Client: The target is a bacterial antibiotic biosynthesis monooxygenase, and the binder is an antibody Fv aimed at a largely helical site near its C-terminus.

Target: MTNVDVVEVTKFETRSGEEELFRRGMEAGLPILVRQEGYISHEFGTDLDQPLTYWLTVHWQTLQHHTEGFQKSADFQAFVANFRPYLTRPASLSHFSPE

Starting design: VH: EVQLVESGGGLVQPGGSLRLSCAASGFTFDDDYMHWVRQAPGKGLEWVASIWVSDLKQYYADSVKGRFTISADTSKNTAYLQMNSLRAEDTAVYYCARQPGYNIYGDYGEKFYWGQGTLVTVSS VL: DIQMTQSPSSLSASVGDRVTITCRASQDIYNFLAWYQQKPGKAPKLLIYSASTLQSGVPSRFSGSRSGTDFTLTISSLQPEDFATYYCQQYFLTPFTLTFGQGTKVEIK

Structure prediction before any mutation:
Amino acid sequence: MTNVDVVEVTKFETRSGEEELFRRGMEAGLPILVRQEGYISHEFGTDLDQPLTYWLTVHWQTLQHHTEGFQKSADFQAFVANFRPYLTRPASLSHFSPE
Amino acid sequence: EVQLVESGGGLVQPGGSLRLSCAASGFTFDDDYMHWVRQAPGKGLEWVASIWVSDLKQYYADSVKGRFTISADTSKNTAYLQMNSLRAEDTAVYYCARQPGYNIYGDYGEKFYWGQGTLVTVSS
Amino acid sequence: DIQMTQSPSSLSASVGDRVTITCRASQDIYNFLAWYQQKPGKAPKLLIYSASTLQSGVPSRFSGSRSGTDFTLTISSLQPEDFATYYCQQYFLTPFTLTFGQGTKVEIK
């Protein structure tokens, strides 16, 4: 068994005038995220260089916990419903394994 | 082309049971909600039940909890509604509907797709 | 449960008229609202989803808008084929319920 920590890095771009709605939506959705099987930790924050831009990083026990477990669940639908209306474009998603 | 075909409706006595089927074509069940919505004669639309196909989580209207069961079989690309302990007020045309899930990482469709309906009549 | 209050219950209008139908949600549902057209003996047909997004193949005379918990369907110039009953539907996931407005029957004078 490998104990590889997998990091999800997700970037969100919001519509001007809807930043507070997006932040509140994410905050309302995070309790769903933290209960997921394989979840370890997260950070959510504002991009300091680009306006209207936010980042979510999530540590998962395995890639499959995120991509096969959470993303395929009804919980993911409930999670994204809280903030999806405020996105101007598809969220960027990457995963990496810490060295 | 997405198509949904309901079947299994008919006449049944109060207290009886029926199983409705919703056969899907033009897509394969994946990240989708499947819904059952009914319409009593001369009345509006009433949500009955939903299922998230990927993890089979079920949702029910209060009026049918404990009597109806929604299910899905991905190998047959078909959703079902098992209706038990039927009452006269369950008389309606029953529609199935597909609602694709949200995909925030690419283009998404929040498009609802409806079947033609199947009539269920509950009377003595 | 999320209640949708739709008005009017019916209206009569002439070809070419501007028709407005409204729904009010009992709580914030963001833009998770759809509008349907239903003709007798037929399944509902999706017109608008996400409050204001026009479904492919639906004529541009149909439009939707949102102001807070108030939602509006507008037919800019009523046509003979628009005689139907119209429903709003919320599909917000918390609480998970799908709730329809009572319907608005549009009759051509």

Consultant: Numbering sequentially along each chain, heavy-chain CDR-H1 and CDR-H2 meet the target around K72 to Q77, CDR-H3 reaches from F76 to L93, and light-chain CDR-L1 sits near target P85. All structures and binding outcomes here are computer predictions, not measurements. Each design modifies the template, meaning the best design so far.

Client: Does heavy-chain Y33M improve binding, or is it a liability?

Consultant: It's a major predicted liability. The CDR-H1 tyrosine rests against target Q77, and with methionine no reliable binding pose emerges. A flexible side chain may be a poor substitute for the flat ring.

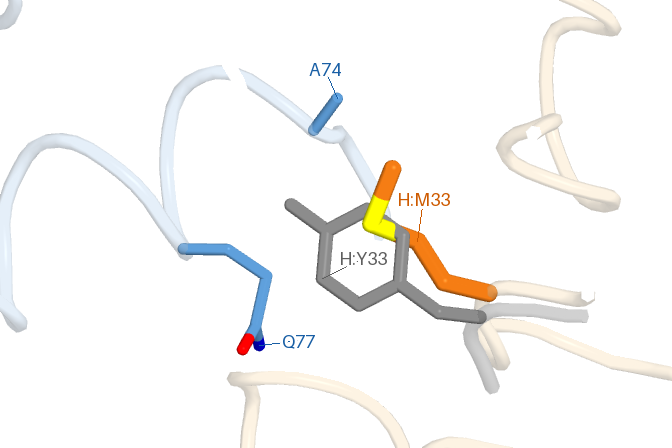
Heavy-chain Y33M is overlaid on the template's pose, with the old side chain gray, the new one orange, and target A74 and Q77 blue. Here and below, any dashes link polar atoms that lie close in one sampled model; the discussion ignores those that don't recur across predictions.

Client: Assess whether heavy-chain D31E with Y33L damages binding.

Consultant: It does; predicted binding suffers badly. Heavy-chain D31 forms a salt bridge with target K72, and Y33 touches target Q77, but the variant cannot be placed confidently. Glutamate keeps the charge, making the lost ring the likelier culprit, though neither mutation is isolated.

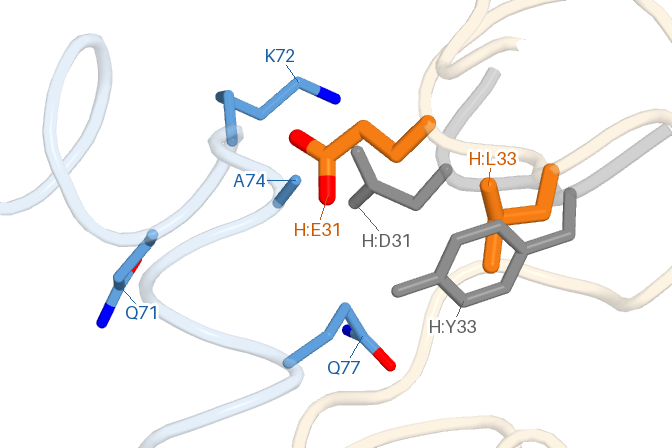
Heavy-chain D31E and Y33L are overlaid on the template's pose beside target Q71, K72, A74 and Q77.

Client: Does light-chain F96P weaken binding?

Consultant: No, it strengthens predicted binding and enters the template. Neither residue at this CDR-L3 position steadily touches the target, yet heavy-chain Y105 gains a hydrogen bond to target Q71. Proline may act indirectly, through loop shape.

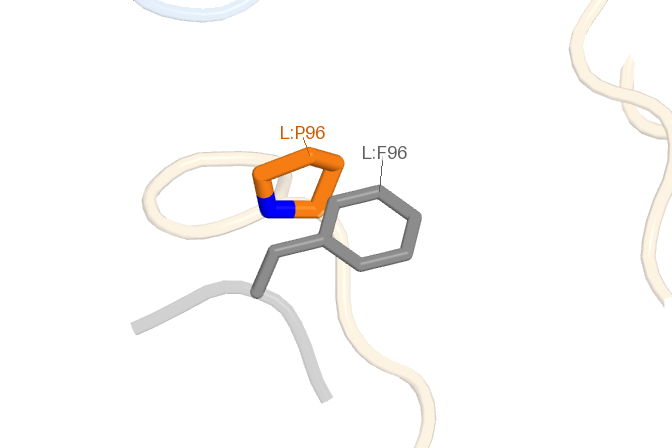
Light-chain F96P is shown with no target residue close enough to draw.

Client: After heavy-chain Y102I, does the binder attach better?

Consultant: Yes, it is predicted to attach better, and the mutation is kept. Both CDR-H3 residues contact target V80, A81 and R84 and hydrogen-bond through their backbone to target Q77. The unchanged contacts don't explain the gain; perhaps a compact aliphatic group fits this helix face better.

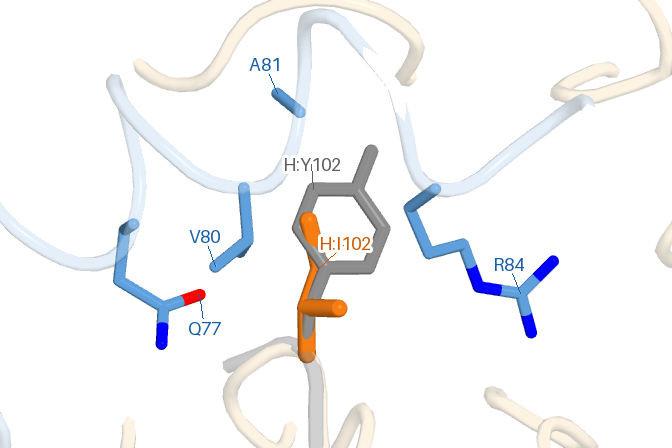
Heavy-chain Y102I is shown with target Q77, V80, A81 and R84.

Client: Do heavy-chain G101T and I104L give the target a stronger partner?

Consultant: No, a much weaker one in the prediction. Threonine presses on target Q77, which glycine only grazes. Leucine keeps the backbone hydrogen bond to target A91 but trades packing against target R84 for F83 and A91. Heavy-chain D30, D31 and W52 lose their bonds to target K72, suggesting that these CDR-H3 changes disturb neighbouring loops.

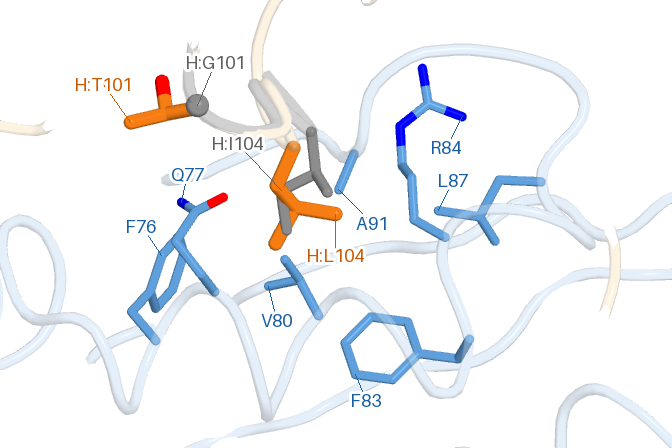
Heavy-chain G101T and I104L are shown with target F76, Q77, V80, F83, R84 and A91.

Client: True or false: the heavy-chain I104F, Y105T and E110R variant binds less tightly than the template.

Consultant: True, far less tightly by prediction, with no dependable pose. In the template, the isoleucine and tyrosine cover a hydrophobic patch around target F76, while the glutamate pairs with target R84. Charge repulsion and altered packing could both contribute.

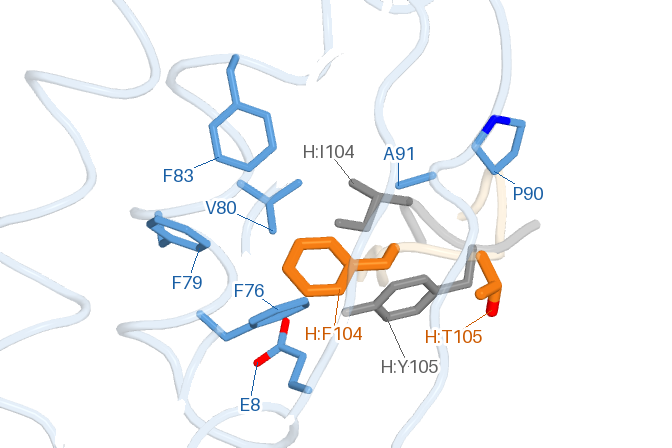
Heavy-chain I104F and Y105T are shown with target F76, V80, F83, P90 and A91.

Client: Is heavy-chain W52Q an improvement or a liability?

Consultant: A severe predicted liability. This CDR-H2 tryptophan lies against target S73, A74 and Q77 and hydrogen-bonds to the target's K72 backbone. Glutamine leaves the pose uncertain, probably because it lacks that broad packing surface.

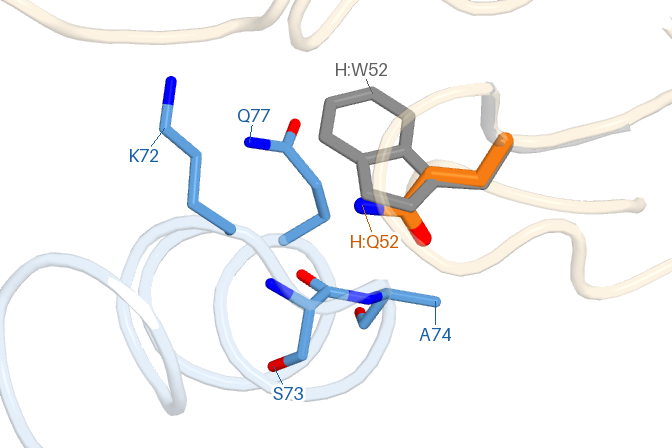
Heavy-chain W52Q is overlaid on the template's pose beside target K72, S73, A74 and Q77.

Client: Assess whether heavy-chain D30E, Y105N and Y108L damage binding.

Consultant: They do; modelled binding suffers greatly. Asparagine merely brushes target P90, giving up tyrosine's hold on target Q71, F76, A91 and L93. Leucine scarcely reaches target R84, where the old ring rests. Both salt bridges to target K72 disappear, and heavy-chain I104 leaves target V80 and R84. No single mutation can be blamed.

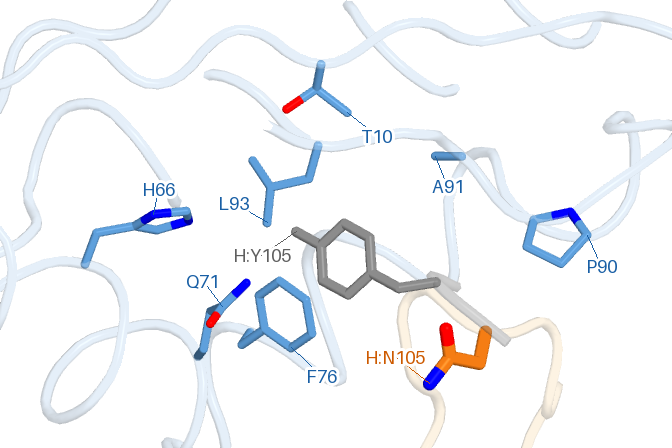
Heavy-chain Y105N is shown with target Q71, F76, P90, A91 and L93.

Client: Does heavy-chain I102F weaken binding?

Consultant: Yes, predicted binding weakens. Phenylalanine retains isoleucine's contacts and adds packing against target Q77, so more contact isn't necessarily better. Since tyrosine also trails isoleucine, this spot seems to prefer a smaller, branched side chain.

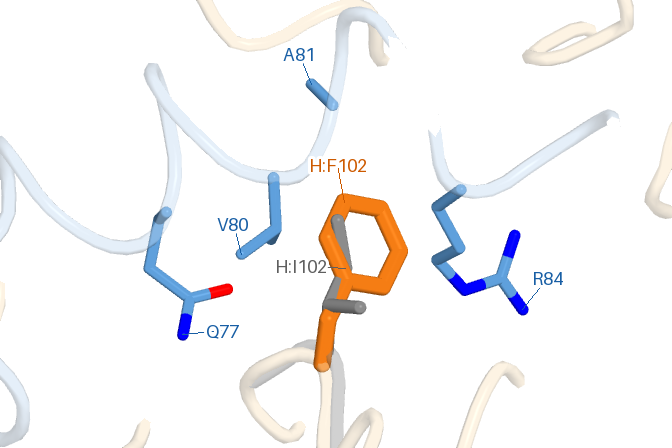
Heavy-chain I102F is shown with target Q77, V80, A81 and R84.

Client: Does the binder attach better after heavy-chain I104T?

Consultant: No, it is expected to attach far less well. Isoleucine's packing against target F76, V80 and R84 vanishes, along with its backbone bond to target A91. Neighbouring heavy-chain Y105 also loses target Q71, F76 and A91. Threonine is probably too small and polar for this patch.

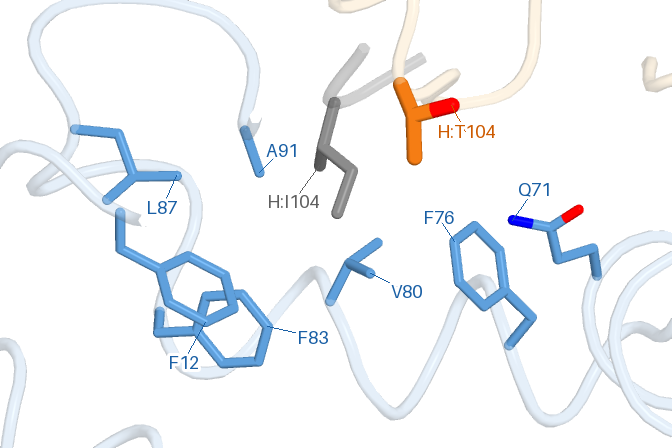
Heavy-chain I104T is shown with target F76, V80, F83, L87 and A91.

Client: Do heavy-chain Y33N and light-chain F32W make a stronger partner?

Consultant: No, a far weaker predicted partner, in a shifted pose. Asparagine loses target Q77. Tryptophan leaves phenylalanine's place at target P85 for Q77, V80 and R84, hydrogen-bonding to the Q77 backbone. Target K72 swaps its bonds with heavy-chain D30, D31 and W52 for bonds with S54 and D55, but D55 also approaches the like-charged target E68.

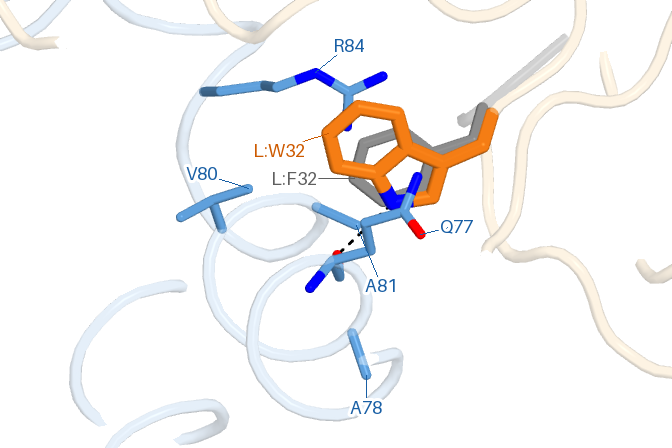
Light-chain F32W is shown near target Q77, V80, A81 and R84, with the template overlaid on the new pose.

Client: True or false: heavy-chain W52F with light-chain F32Y binds less tightly than the template.

Consultant: False; it is predicted to bind more tightly, and both carry forward. Phenylalanine still covers target S73, A74 and Q77, so tryptophan's lost hydrogen bond appears dispensable. Tyrosine keeps target P85 and adds packing and a hydrogen bond to the target's A81 backbone, while light-chain Y30 gains a hydrogen bond to target N82. Either mutation could drive the gain.

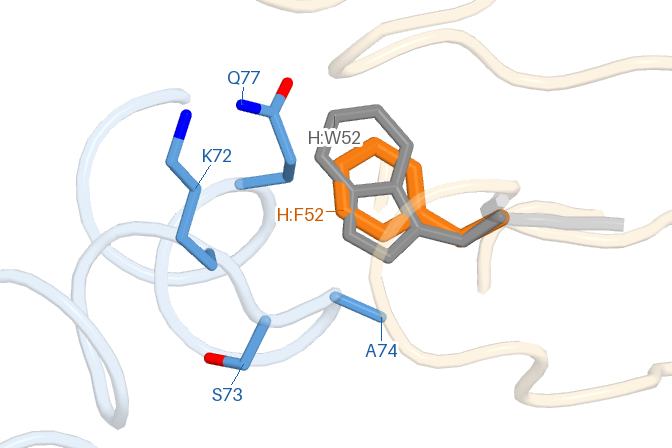
Heavy-chain W52F is shown with target K72, S73, A74 and Q77.

Client: Does heavy-chain Y108F with light-chain Y30R and F92L help, or is it a liability?

Consultant: Neither; it's neutral in the prediction, so the template stays. The new phenylalanine extends from target R84 to L87, R89 and P90. Arginine keeps a hydrogen bond to target N82, adds one to its backbone, and exchanges target Y86 for P85. Leucine loses target A81. Gains and losses may cancel.

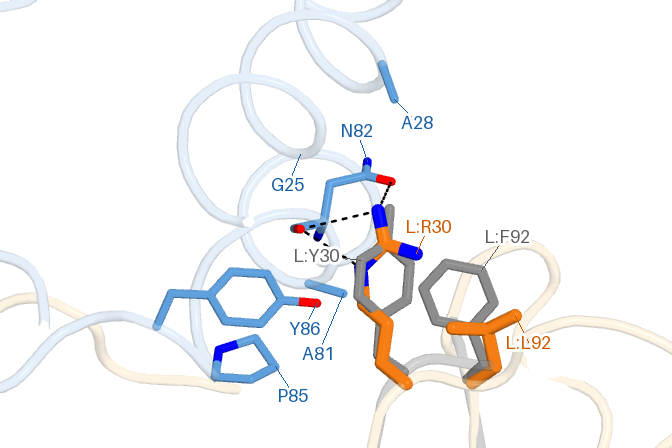
Light-chain Y30R and F92L are shown with target A81, N82, P85 and Y86.

Client: Assess whether light-chain Y30M damages binding.

Consultant: It doesn't; computed binding is stable, and the template is unchanged. Methionine retains packing against target N82 and Y86 and adds P85, but drops the hydrogen bond to N82, which therefore seems optional.

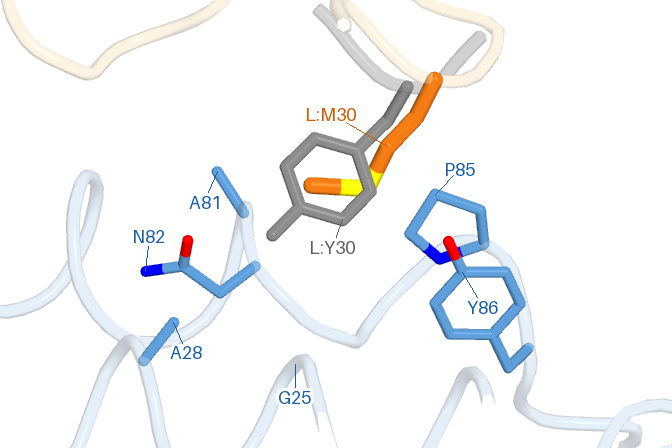
Light-chain Y30M is shown with target N82, P85 and Y86.

Client: Do heavy-chain G106K and D107L with light-chain Y30N weaken binding?

Consultant: No, they strengthen predicted binding, and all join the template. Lysine, like glycine, only skims target P90. Leucine lies against target R84, R89 and P90, whereas aspartate has no lasting contact. Asparagine leaves target N82, touches P85 and hydrogen-bonds to Y86. Elsewhere, heavy-chain D31 gains packing against target K72, while heavy-chain I104 loses target R84 and light-chain F92 loses target A81. Leucine's nonpolar contact plausibly helps, but it isn't isolated.

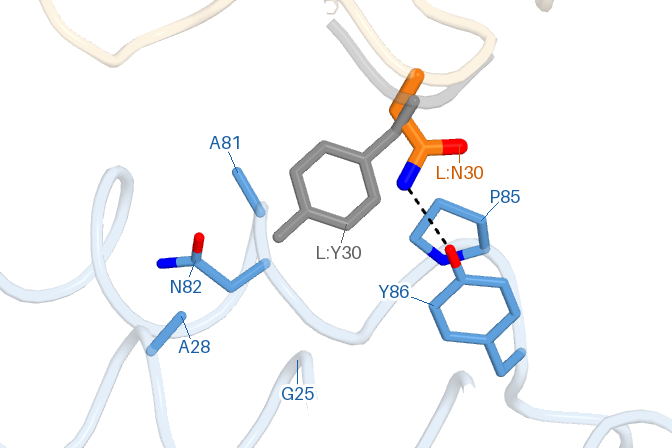
Light-chain Y30N is shown with target N82, P85 and Y86.

Client: After heavy-chain F52I, is attachment better?

Consultant: No, predicted attachment is much poorer. Of target S73, A74 and Q77, isoleucine reaches only A74. Target K72 loses both salt bridges, although its backbone gains a hydrogen bond from heavy-chain S54. Together with the glutamine result, this suggests the position needs an aromatic ring.

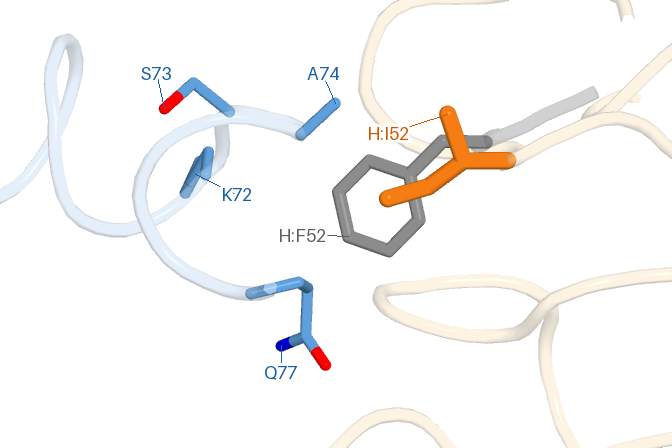
Heavy-chain F52I is shown with target K72, S73, A74 and Q77.

Client: Does heavy-chain G101S give the target a stronger partner?

Consultant: No, a weaker one is predicted. Both residues just graze target Q77. Heavy-chain S54 gains a bond to the target's K72 backbone and heavy-chain I104 regains target R84, but the K72 salt bridges break. They also break in the design with threonine here, so glycine may permit a loop shape that side chains disturb.

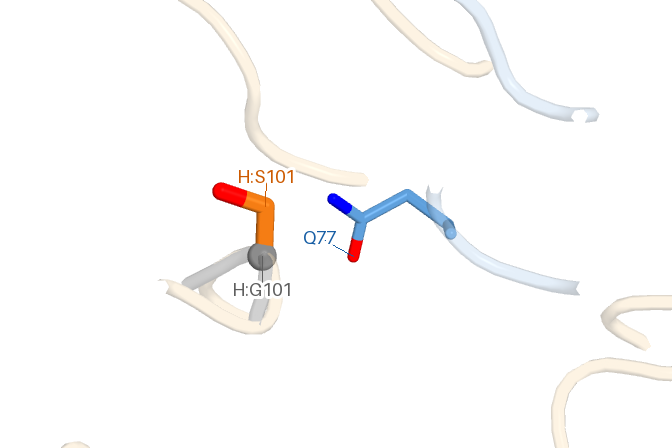
Heavy-chain G101S is shown with target Q77.

Client: Which design is best overall?

Consultant: The one carrying heavy-chain W52F, Y102I, G106K and D107L with light-chain Y30N, F32Y and F96P. Its predicted binding is far better than the starting design's, and its interface is modelled confidently.

Final design: VH: EVQLVESGGGLVQPGGSLRLSCAASGFTFDDDYMHWVRQAPGKGLEWVASIFVSDLKQYYADSVKGRFTISADTSKNTAYLQMNSLRAEDTAVYYCARQPGINIYKLYGEKFYWGQGTLVTVSS VL: DIQMTQSPSSLSASVGDRVTITCRASQDINNYLAWYQQKPGKAPKLLIYSASTLQSGVPSRFSGSRSGTDFTLTISSLQPEDFATYYCQQYFLTPPTLTFGQGTKVEIK

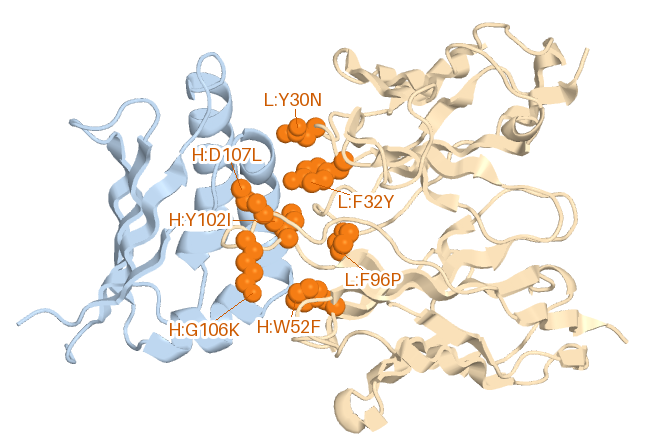
The final complex shows the target in pale blue and the binder in pale orange, with side chains that differ from the start as orange spheres.

Client: What does this target want from a binder?

Consultant: On the heavy chain, the predictions favor acidic D30 and D31 beside target K72, aromatic rings at 33 and 52 near target Q77, and glycine at 101. CDR-H3 appears to carry the hydrophobic contact: isoleucines at 102 and 104 around target V80, tyrosine at 105 over target F76, and possibly leucine at 107 by target P90, with E110 pairing with target R84.

On the light chain, they favor proline at 96 and, as part of a paired change, tyrosine at 32 against target A81 and P85. Position 30 tolerates varied chemistry.

The predictions argue against removing the rings at heavy-chain 33 or 52, adding a side chain at 101, or putting an aromatic at 102 or a small polar residue at 104. Designs that shrink heavy-chain Y105 or reverse the charge of E110 also fare badly, though that evidence comes only from combined mutations.